The target is the RlpA-like protein double-psi beta-barrel domain-containing protein of Tieghemiomyces parasiticus, or possibly one domain of it: MTSILTPPIVAATKTVPAFRQEDHVMVGSCNIRCEPGSLWISLGSAEMQNPPNPNSNPKCGKLATVTFDGGPPLNLTITDTCDDCGHNGYAVAVSGAAAKALGPKFMALDRPDITYSINS

The starting design is a 92-residue minibinder: MKKRKVRIFRSNDGLILLSHRRGKKIYVYNVEEDILHSIDFNTDNPEEEIEKILSKLGYSLEGEYEVEMEPNEEEYPPDQAYRLFKEAKKLL

Computed backbone of the complex, before any changes:
């Protein structure tokens, strides 16, 4: 019997500190225009591992699933690279709208930890 | 107060782009449209690369300013760049 299930490759989850971005129009390393109120995430440089043209990163436009404090998951579009954000290149930033969606406890903390995984 | 460098690029039509380097990343601000671009370069010479790109788009390097700002080390780096450009805009 051939298992039709190779063991699933579970996307690695990471718990890292998260910045919140103030709302303004931004075009990040993925060359995706981010309007105020949109739901996006900027991943650390160690996670992104940008090719020579960062616009070509296969993670661009994909979703990352974020949770905070055991709460419900939130899907954020990967649009940018968080250079110099710390945590050995794994700290992230979330859009202002994403921060509000994560809730008032998240908003009350300076640089709260979130848990993320990247959707395939 | 810290001094941060901002470069000014101007087109023949008078349009203005401001740029600021942070490591291998260049932030570019479109003054007229109020758009912040974050451009990653995989090189040790990102200022040379962005200058080549902007020149091909018709922008010439006009000058370089040092802008003094209160640092906020906890602020997300693109937000720091955005505030820097808003201060630099006042000098135009």
């Amino acid at each position: 019997m051939t298992s039709i299930l190779t063991p699933p490759i579970v996307a690695a989850t990471k718990t890292v500190p998260a910045f919140r971005q103030e709302d303004h129009v931004m075009v990040g390393s993925c060359n995706i225009r981010c309007e105020p109120g949109s739901l996006w995430i900027s991943l650390g440089s160690a996670e992104m591992q940008n090719p020579p043209n960062p616009n070509s990163n296969p993670k661009c436009g994909k979703l990352a699933t974020v949770t905070f404090d055991g709460g419900p998951p939130l899907n954020l579009t990967i649009t940018d690279t968080c250079d110099d954000c710390g945590h050995n290149g794994y700290a992230v930033a979330v859009s202002g709208a994403a921060a509000k969606a994560l809730g008032p406890k998240f908003m009350a903390l300076d640089r709260p930890d979130i848990t993320y995984s990247i959707n395939s | 107060m810290k001094k941060r460098k901002v470069r000014i690029f101007r087109s023949n039509d008078g349009l203005i782009l401001l740029s600021h380097r942070r490591g291998k990343k260049i932030y570019v601000y479109n003054v007229e449209e109020d758009i912040l671009h974050s451009i990653d370069f995989n090189t040790d010479n990102p200022e040379e690369e962005i200058e080549k790109i902007l020149s091909k788009l018709g922008y010439s390097l006009e000058g370089e300013y040092e802008v003094e700002m209160e640092p906020n080390e906890e602020e997300y780096p693109p937000d720091q760049a955005y505030r820097l450009f808003k201060e630099a805009k006042k000098l135009l």

The site centers on a target loop running from His24 to Ser29, whose backbone pairs with the binder's fourth strand. The binder's second and third strands meet the target's acidic Asp80, Asp83 and Asp84, while a binder loop and the second helix cover target Phe19, Gln21, Glu22 and Cys85. Every structure and outcome here is computed rather than measured. Each variant applies binder mutations to the incumbent, the best design so far, and replaces it only by ranking better.

The first variant puts tyrosine in place of Ser38, a fourth-strand residue whose backbone hydrogen-bonds to that of target Val27. It ranks worse, and no reliable complex is predicted. There is probably little room for a ring where the two backbones run together.

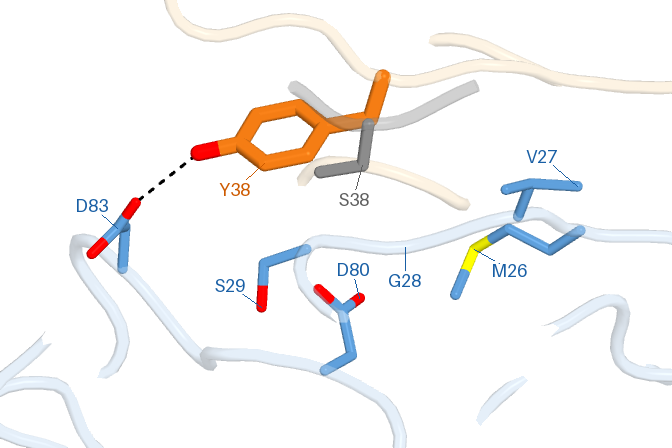
Tyrosine (orange) in place of Ser38 (gray), with target Met26, Val27, Gly28 and Asp80 (blue). Dashes in these pictures mark polar contacts in a single prediction; the description keeps to bonds found in a majority of the models.

Next comes valine in place of Ile35, which rests against target Val25 from the same strand. The predicted effect is positive, and Val35 is carried forward. It keeps the Val25 contact, although binder Leu36 loses its packing on target Met26. Both side chains are beta-branched and suit a strand, and the contacts do not explain the gain.

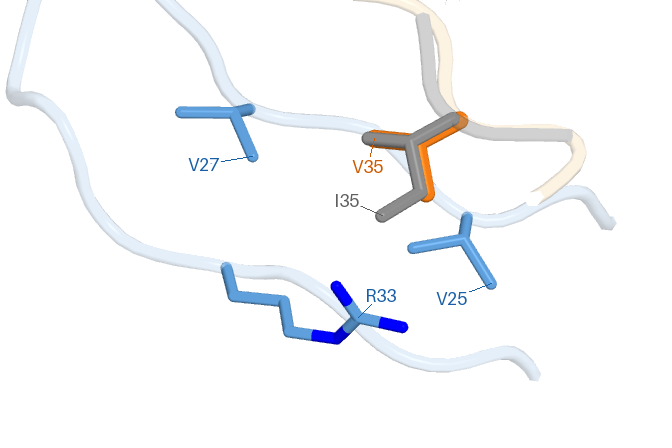
Valine in place of Ile35, with target Val25, Val27 and Arg33.

Binder Glu33, in a loop, only grazes target Arg33. With glutamine in place of Glu33, predicted binding is weaker. Gln33 makes no lasting target contact, so the lost negative charge may have been attracting the arginine from a distance.

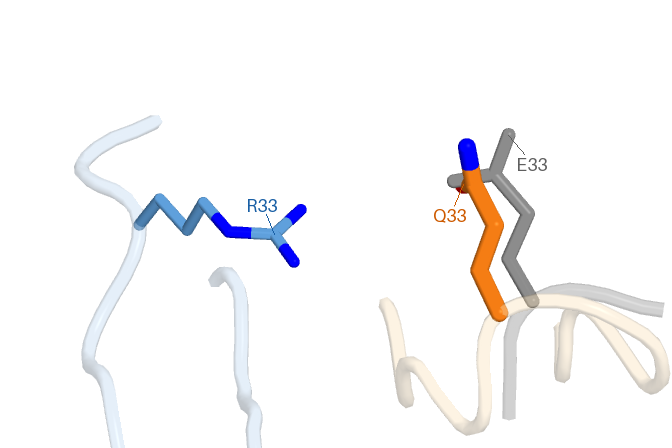
Glutamine in place of Glu33, with target Arg33.

A double variant has lysine in place of Tyr76 and glutamate in place of Asp79. The loop tyrosine lies against target Phe19, Gln21, Cys82, Cys85 and Ala93; the helix aspartate touches target Gln21 and Glu22 and hydrogen-bonds to His24 and the Glu22 backbone. The pair ranks far worse, with no dependable binding geometry. A charge on a largely nonpolar patch could be responsible, as could a longer acid that displaces hydrogen bonds.

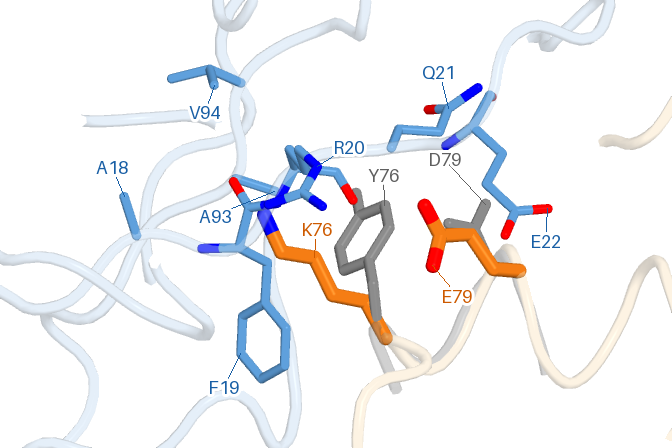
Lysine in place of Tyr76 and glutamate in place of Asp79, laid onto the earlier pose beside target Phe19, Gln21 and Glu22.

Tyrosine in place of Lys25 is paired with glutamine in place of Tyr82. The lysine, on the third strand, forms a salt bridge with target Asp83, and Tyr82 leans from the helix onto target His24. The predicted effect is strongly negative, leaving the binder's placement uncertain. Losing either the charge pair or the ring contact might account for this.

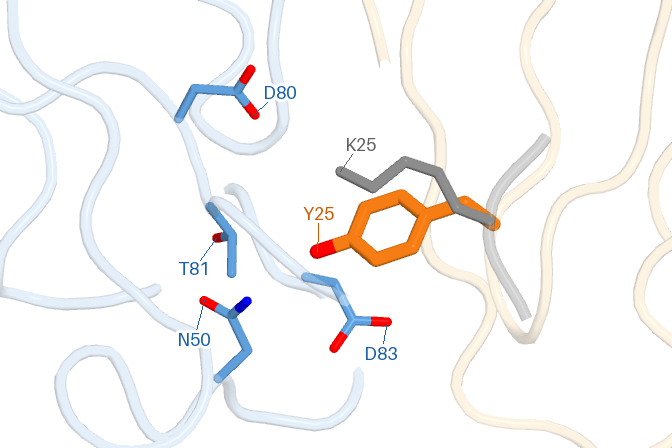
Tyrosine in place of Lys25, with target Asp80, Thr81 and Asp83.

Another variant combines threonine in place of Leu36 with tyrosine in place of Asp79. Leu36 touches target His24 and pairs with the backbone of Val25 and Val27, while Asp79 hydrogen-bonds to target Glu22 and His24. Predicted binding is far weaker, and no clear docking emerges. Both mutations alter partners of target His24, so their effects cannot be separated.

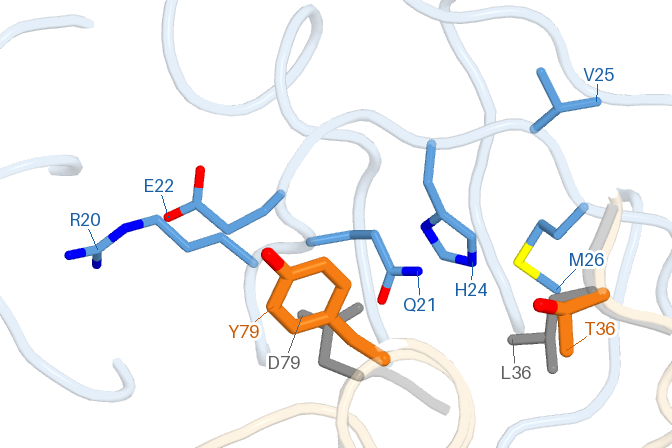
Threonine in place of Leu36 and tyrosine in place of Asp79, with target Glu22, His24 and Met26.

Asparagine in place of Tyr76 takes the ring off the target patch around Phe19. This is expected to hurt. Asn76 still touches target Phe19 and hydrogen-bonds to Gln21, but misses Cys82, Cys85 and Ala93, and binder Asp79 loses its hydrogen bond to target His24. In this background, new packing elsewhere, on target Met26, Pro54 and Gln21, apparently fails to compensate.

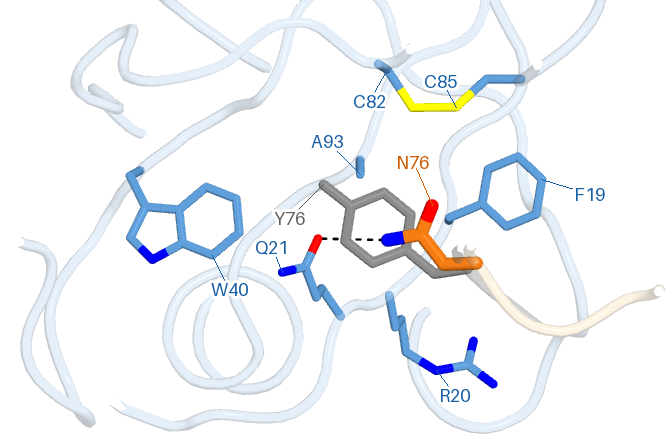
Asparagine in place of Tyr76, with target Phe19, Gln21, Cys85 and Ala93.

Threonine in place of Ser38 comes with serine in place of Pro78. Ser38 pairs with target Val27, and the proline, early in the helix, sits on target Met26. The variant ranks far worse and cannot be placed with confidence. An added methyl group may crowd the strand, or the helix may miss proline's rigidity and nonpolar surface.

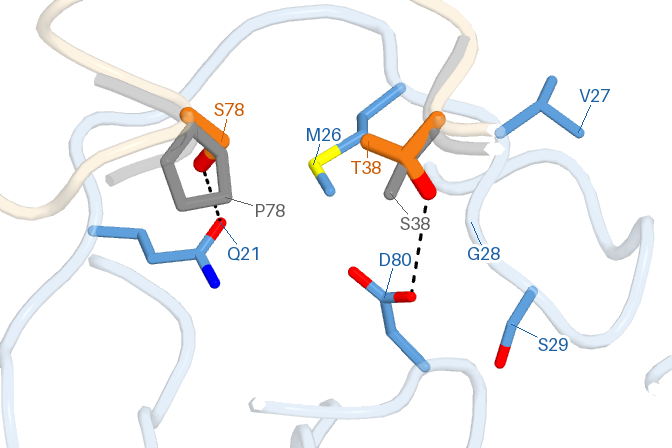
Threonine in place of Ser38 and serine in place of Pro78, with target Gln21, Met26 and Val27.

Leucine in place of Val35 and tryptophan in place of Ser38 enlarge the residues facing target Val25 and Val27, respectively. Together they are expected to hurt greatly, and the model finds no convincing complex. The earlier tyrosine result suggests crowding at position 38, though the leucine may contribute.

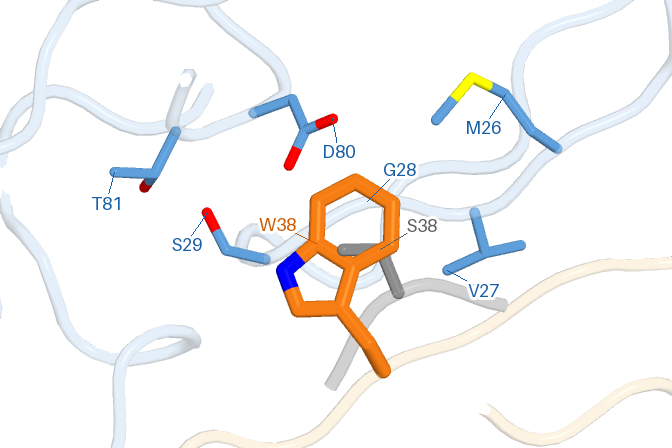
Tryptophan in place of Ser38, with target Met26, Val27, Gly28 and Asp80.

Histidine in place of Tyr76 offers a smaller, more polar ring to target Phe19 and its neighbors. The ranking is about the same, so the incumbent stays. His76 retains target Phe19, Gln21 and Ala93 and adds a hydrogen bond to Gln21. That bond may help offset the loss of the cysteine contacts and of binder Asp79's bond to target His24.

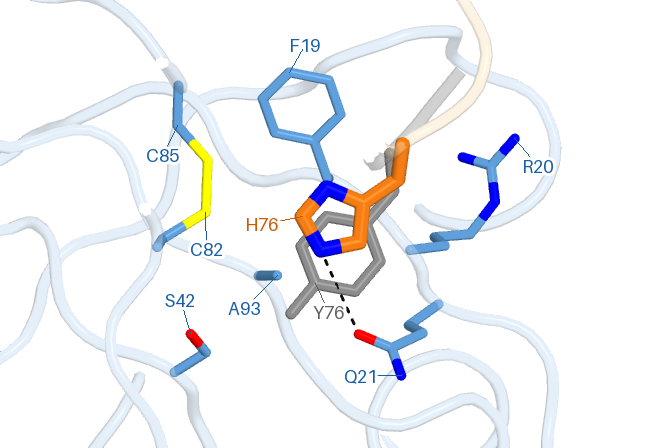
Histidine in place of Tyr76, with target Phe19, Gln21 and Ala93.

With methionine in place of Leu36, the strand residue against target His24, the predicted effect is neutral, and leucine remains. Met36 keeps the backbone pairing and touches target Met26 instead of His24, seemingly an even trade of packing partners.

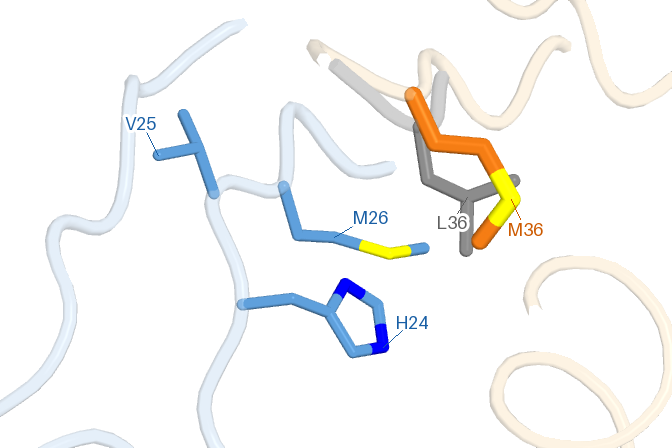
Methionine in place of Leu36, with target His24, Val25 and Met26.

Tryptophan in place of Tyr76 enlarges the ring lying among target Phe19, Cys82, Cys85 and Ala93. Predicted binding is much weaker, with no well-defined arrangement of the two chains. The fused rings probably exceed the space available.

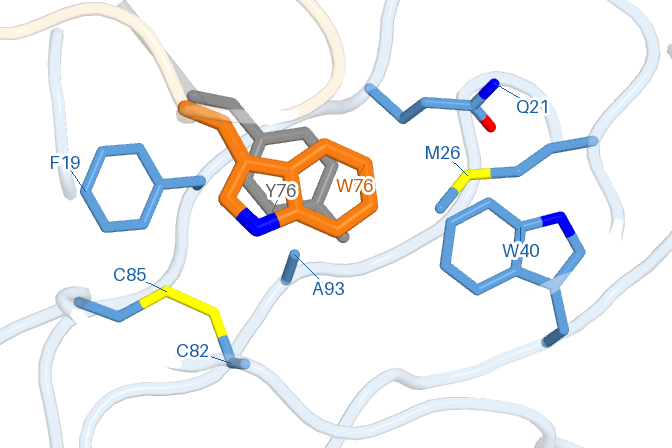
Tryptophan in place of Tyr76, with target Phe19, Trp40, Cys82 and Cys85.

Binder Glu75, in the same loop, lies close to another negative charge, target Glu22. Lysine in place of Glu75 ranks better and joins Val35 in the incumbent. Lys75 itself only brushes target Phe19, but binder Arg83 gains a salt bridge to target Glu22, and binder Leu36 regains target Met26. Relief of charge repulsion is the likely cause, which shows how a residue can matter with little direct contact.

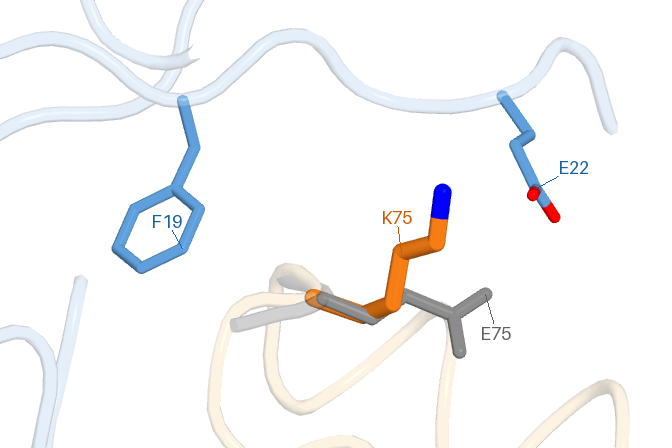
Lysine in place of Glu75, with target Phe19 and Glu22.

Valine in place of Ser38 sets a branched side chain at the backbone pairing with target Val27. The predicted effect is negative, even though the pairing survives and Val38 adds contact with target Met26. The contacts give no clear reason, but the results at this position all fit a preference for something as small as serine.

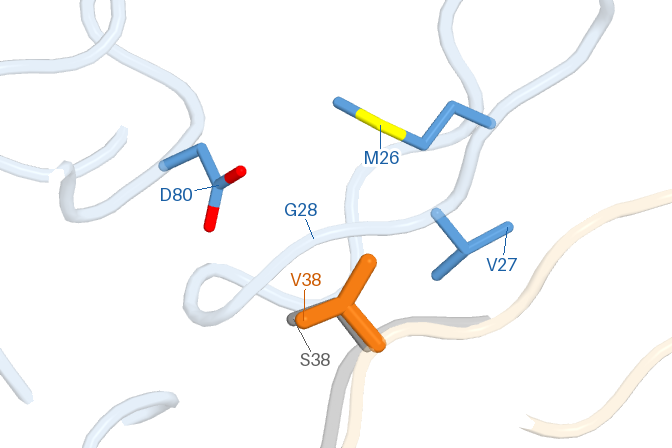
Valine in place of Ser38, with target Met26, Val27 and Gly28.

The neighboring binder residue, His37, lies against target Val27. Tyrosine in place of His37 leaves predicted binding essentially unchanged and is not retained. Tyr37 makes the same contact, suggesting that either flat ring covers the valine adequately.

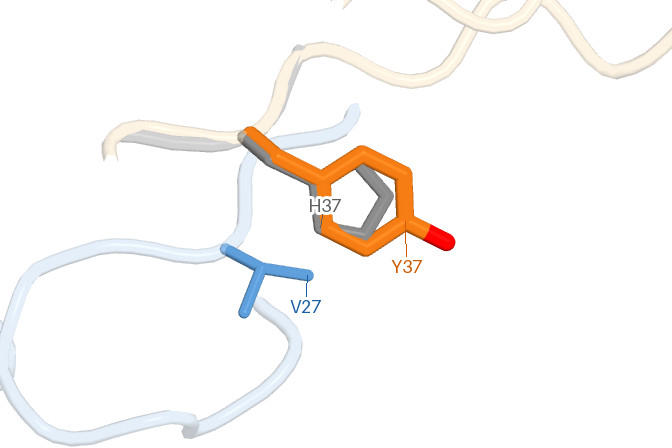
Tyrosine in place of His37, with target Val27.

On the second strand, binder Arg22 forms a salt bridge with target Asp84. Histidine in place of Arg22 is expected to hurt. His22 has no stable target partner, presumably because it is shorter and mostly uncharged, and a new bridge from binder Lys25 to target Asp80 does not appear to make up the loss.

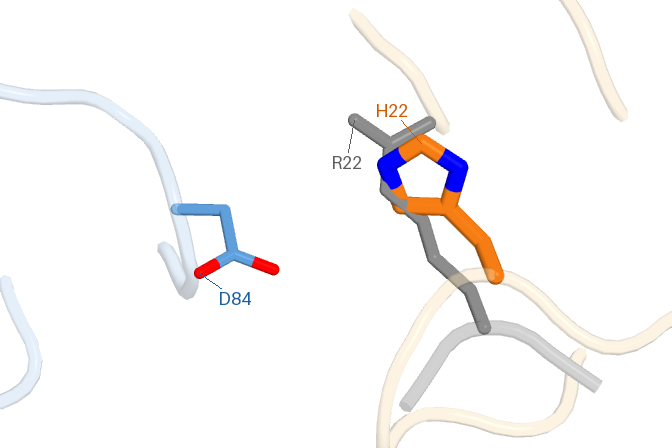
Histidine in place of Arg22, with target Asp84.

Arginine in place of Lys25 is combined with serine in place of Tyr76. The lysine bridges to target Asp83 and hydrogen-bonds to the Thr81 backbone; the tyrosine covers the target's Phe19 patch and hydrogen-bonds to its Ser42. The variant ranks far better and becomes the incumbent. Arg25 forms a salt bridge with target Asp80 while still bonding to Thr81 and lying against Asp83. Ser76 touches only target Phe19, and binder Pro78 gains contact with target Gln21. Arginine's broad charged group may suit the acidic cluster, and serine may let the adjoining helix settle. Neither mutation is tested alone, so neither can take the credit.

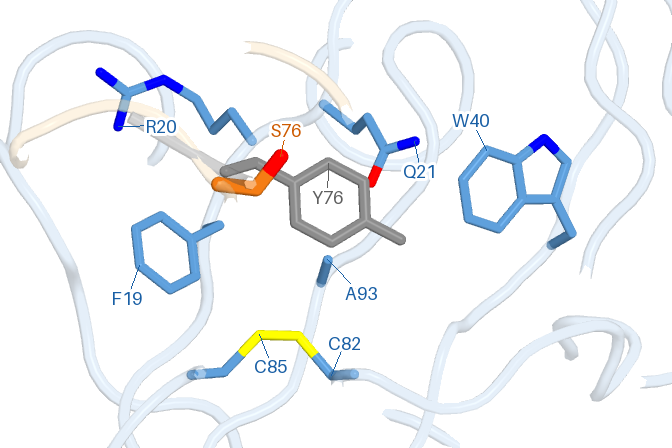
Serine in place of Tyr76, with target Phe19, Gln21, Cys85 and Ala93.

Binder Asp40, on the fourth strand, makes only glancing contact with target Ser29, Asn50, Pro54 and Thr81. With asparagine in place of Asp40, predicted binding is far weaker. Asn40 hydrogen-bonds to target Asp83, and binder Arg25 exchanges its packing on that residue for a salt bridge. These changes do not readily explain so large a loss; perhaps the aspartate helps to orient Arg25.

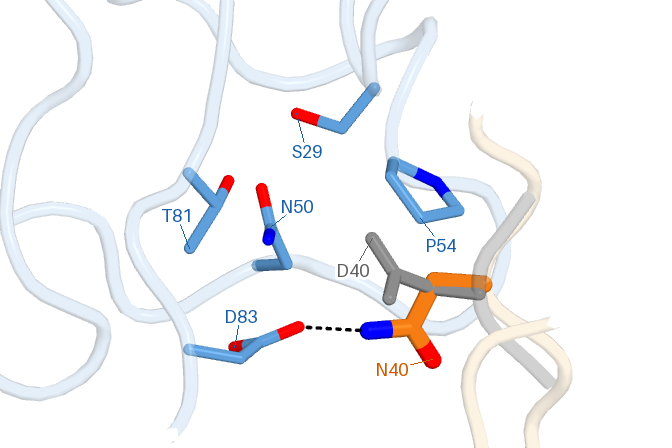
Asparagine in place of Asp40, with target Ser29, Asn50, Pro54 and Asp83.

The best design overall carries Arg25, Val35, Lys75 and Ser76, ranks far better than the start, and has a confidently predicted interface: MKKRKVRIFRSNDGLILLSHRRGKRIYVYNVEEDVLHSIDFNTDNPEEEIEKILSKLGYSLEGEYEVEMEPNEEKSPPDQAYRLFKEAKKLL

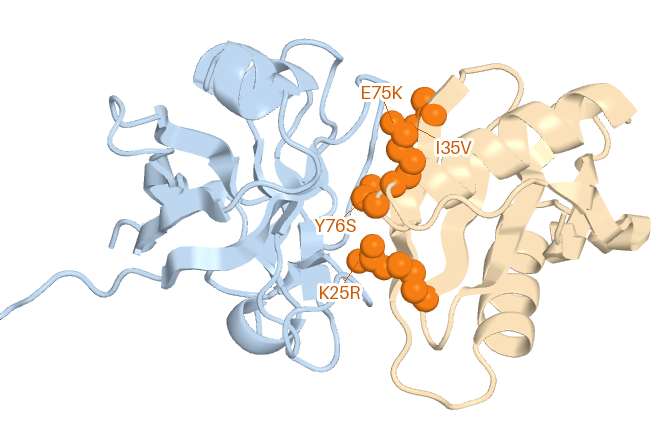
The final complex, with the target pale blue, the binder pale orange and the side chains that differ from the start as orange spheres.

The predictions favor a binder strand that pairs, through positions 36 and 38, with the backbone of target Val25 and Val27. Along that strand they prefer valine to isoleucine at 35, accept leucine or methionine at 36 and histidine or tyrosine at 37, and favor serine at 38 over the larger residues tried.

They also favor positive charge opposite the target's acids. In the final model, binder Arg22 meets target Asp84, binder Arg25 meets target Asp80, and binder Lys75 and Arg83 both bridge to target Glu22. Binder Glu33 and especially Asp40 are nevertheless best left acidic, despite their faint contacts.

Over target Phe19, binder position 76 accepts tyrosine, histidine or, alongside Arg25, serine, while asparagine and particularly tryptophan are expected to hurt. Binder Pro78, Asp79 and Tyr82 cover target Gln21, Glu22, His24 and Met26 and seem worth keeping, although the evidence for each comes only from double variants.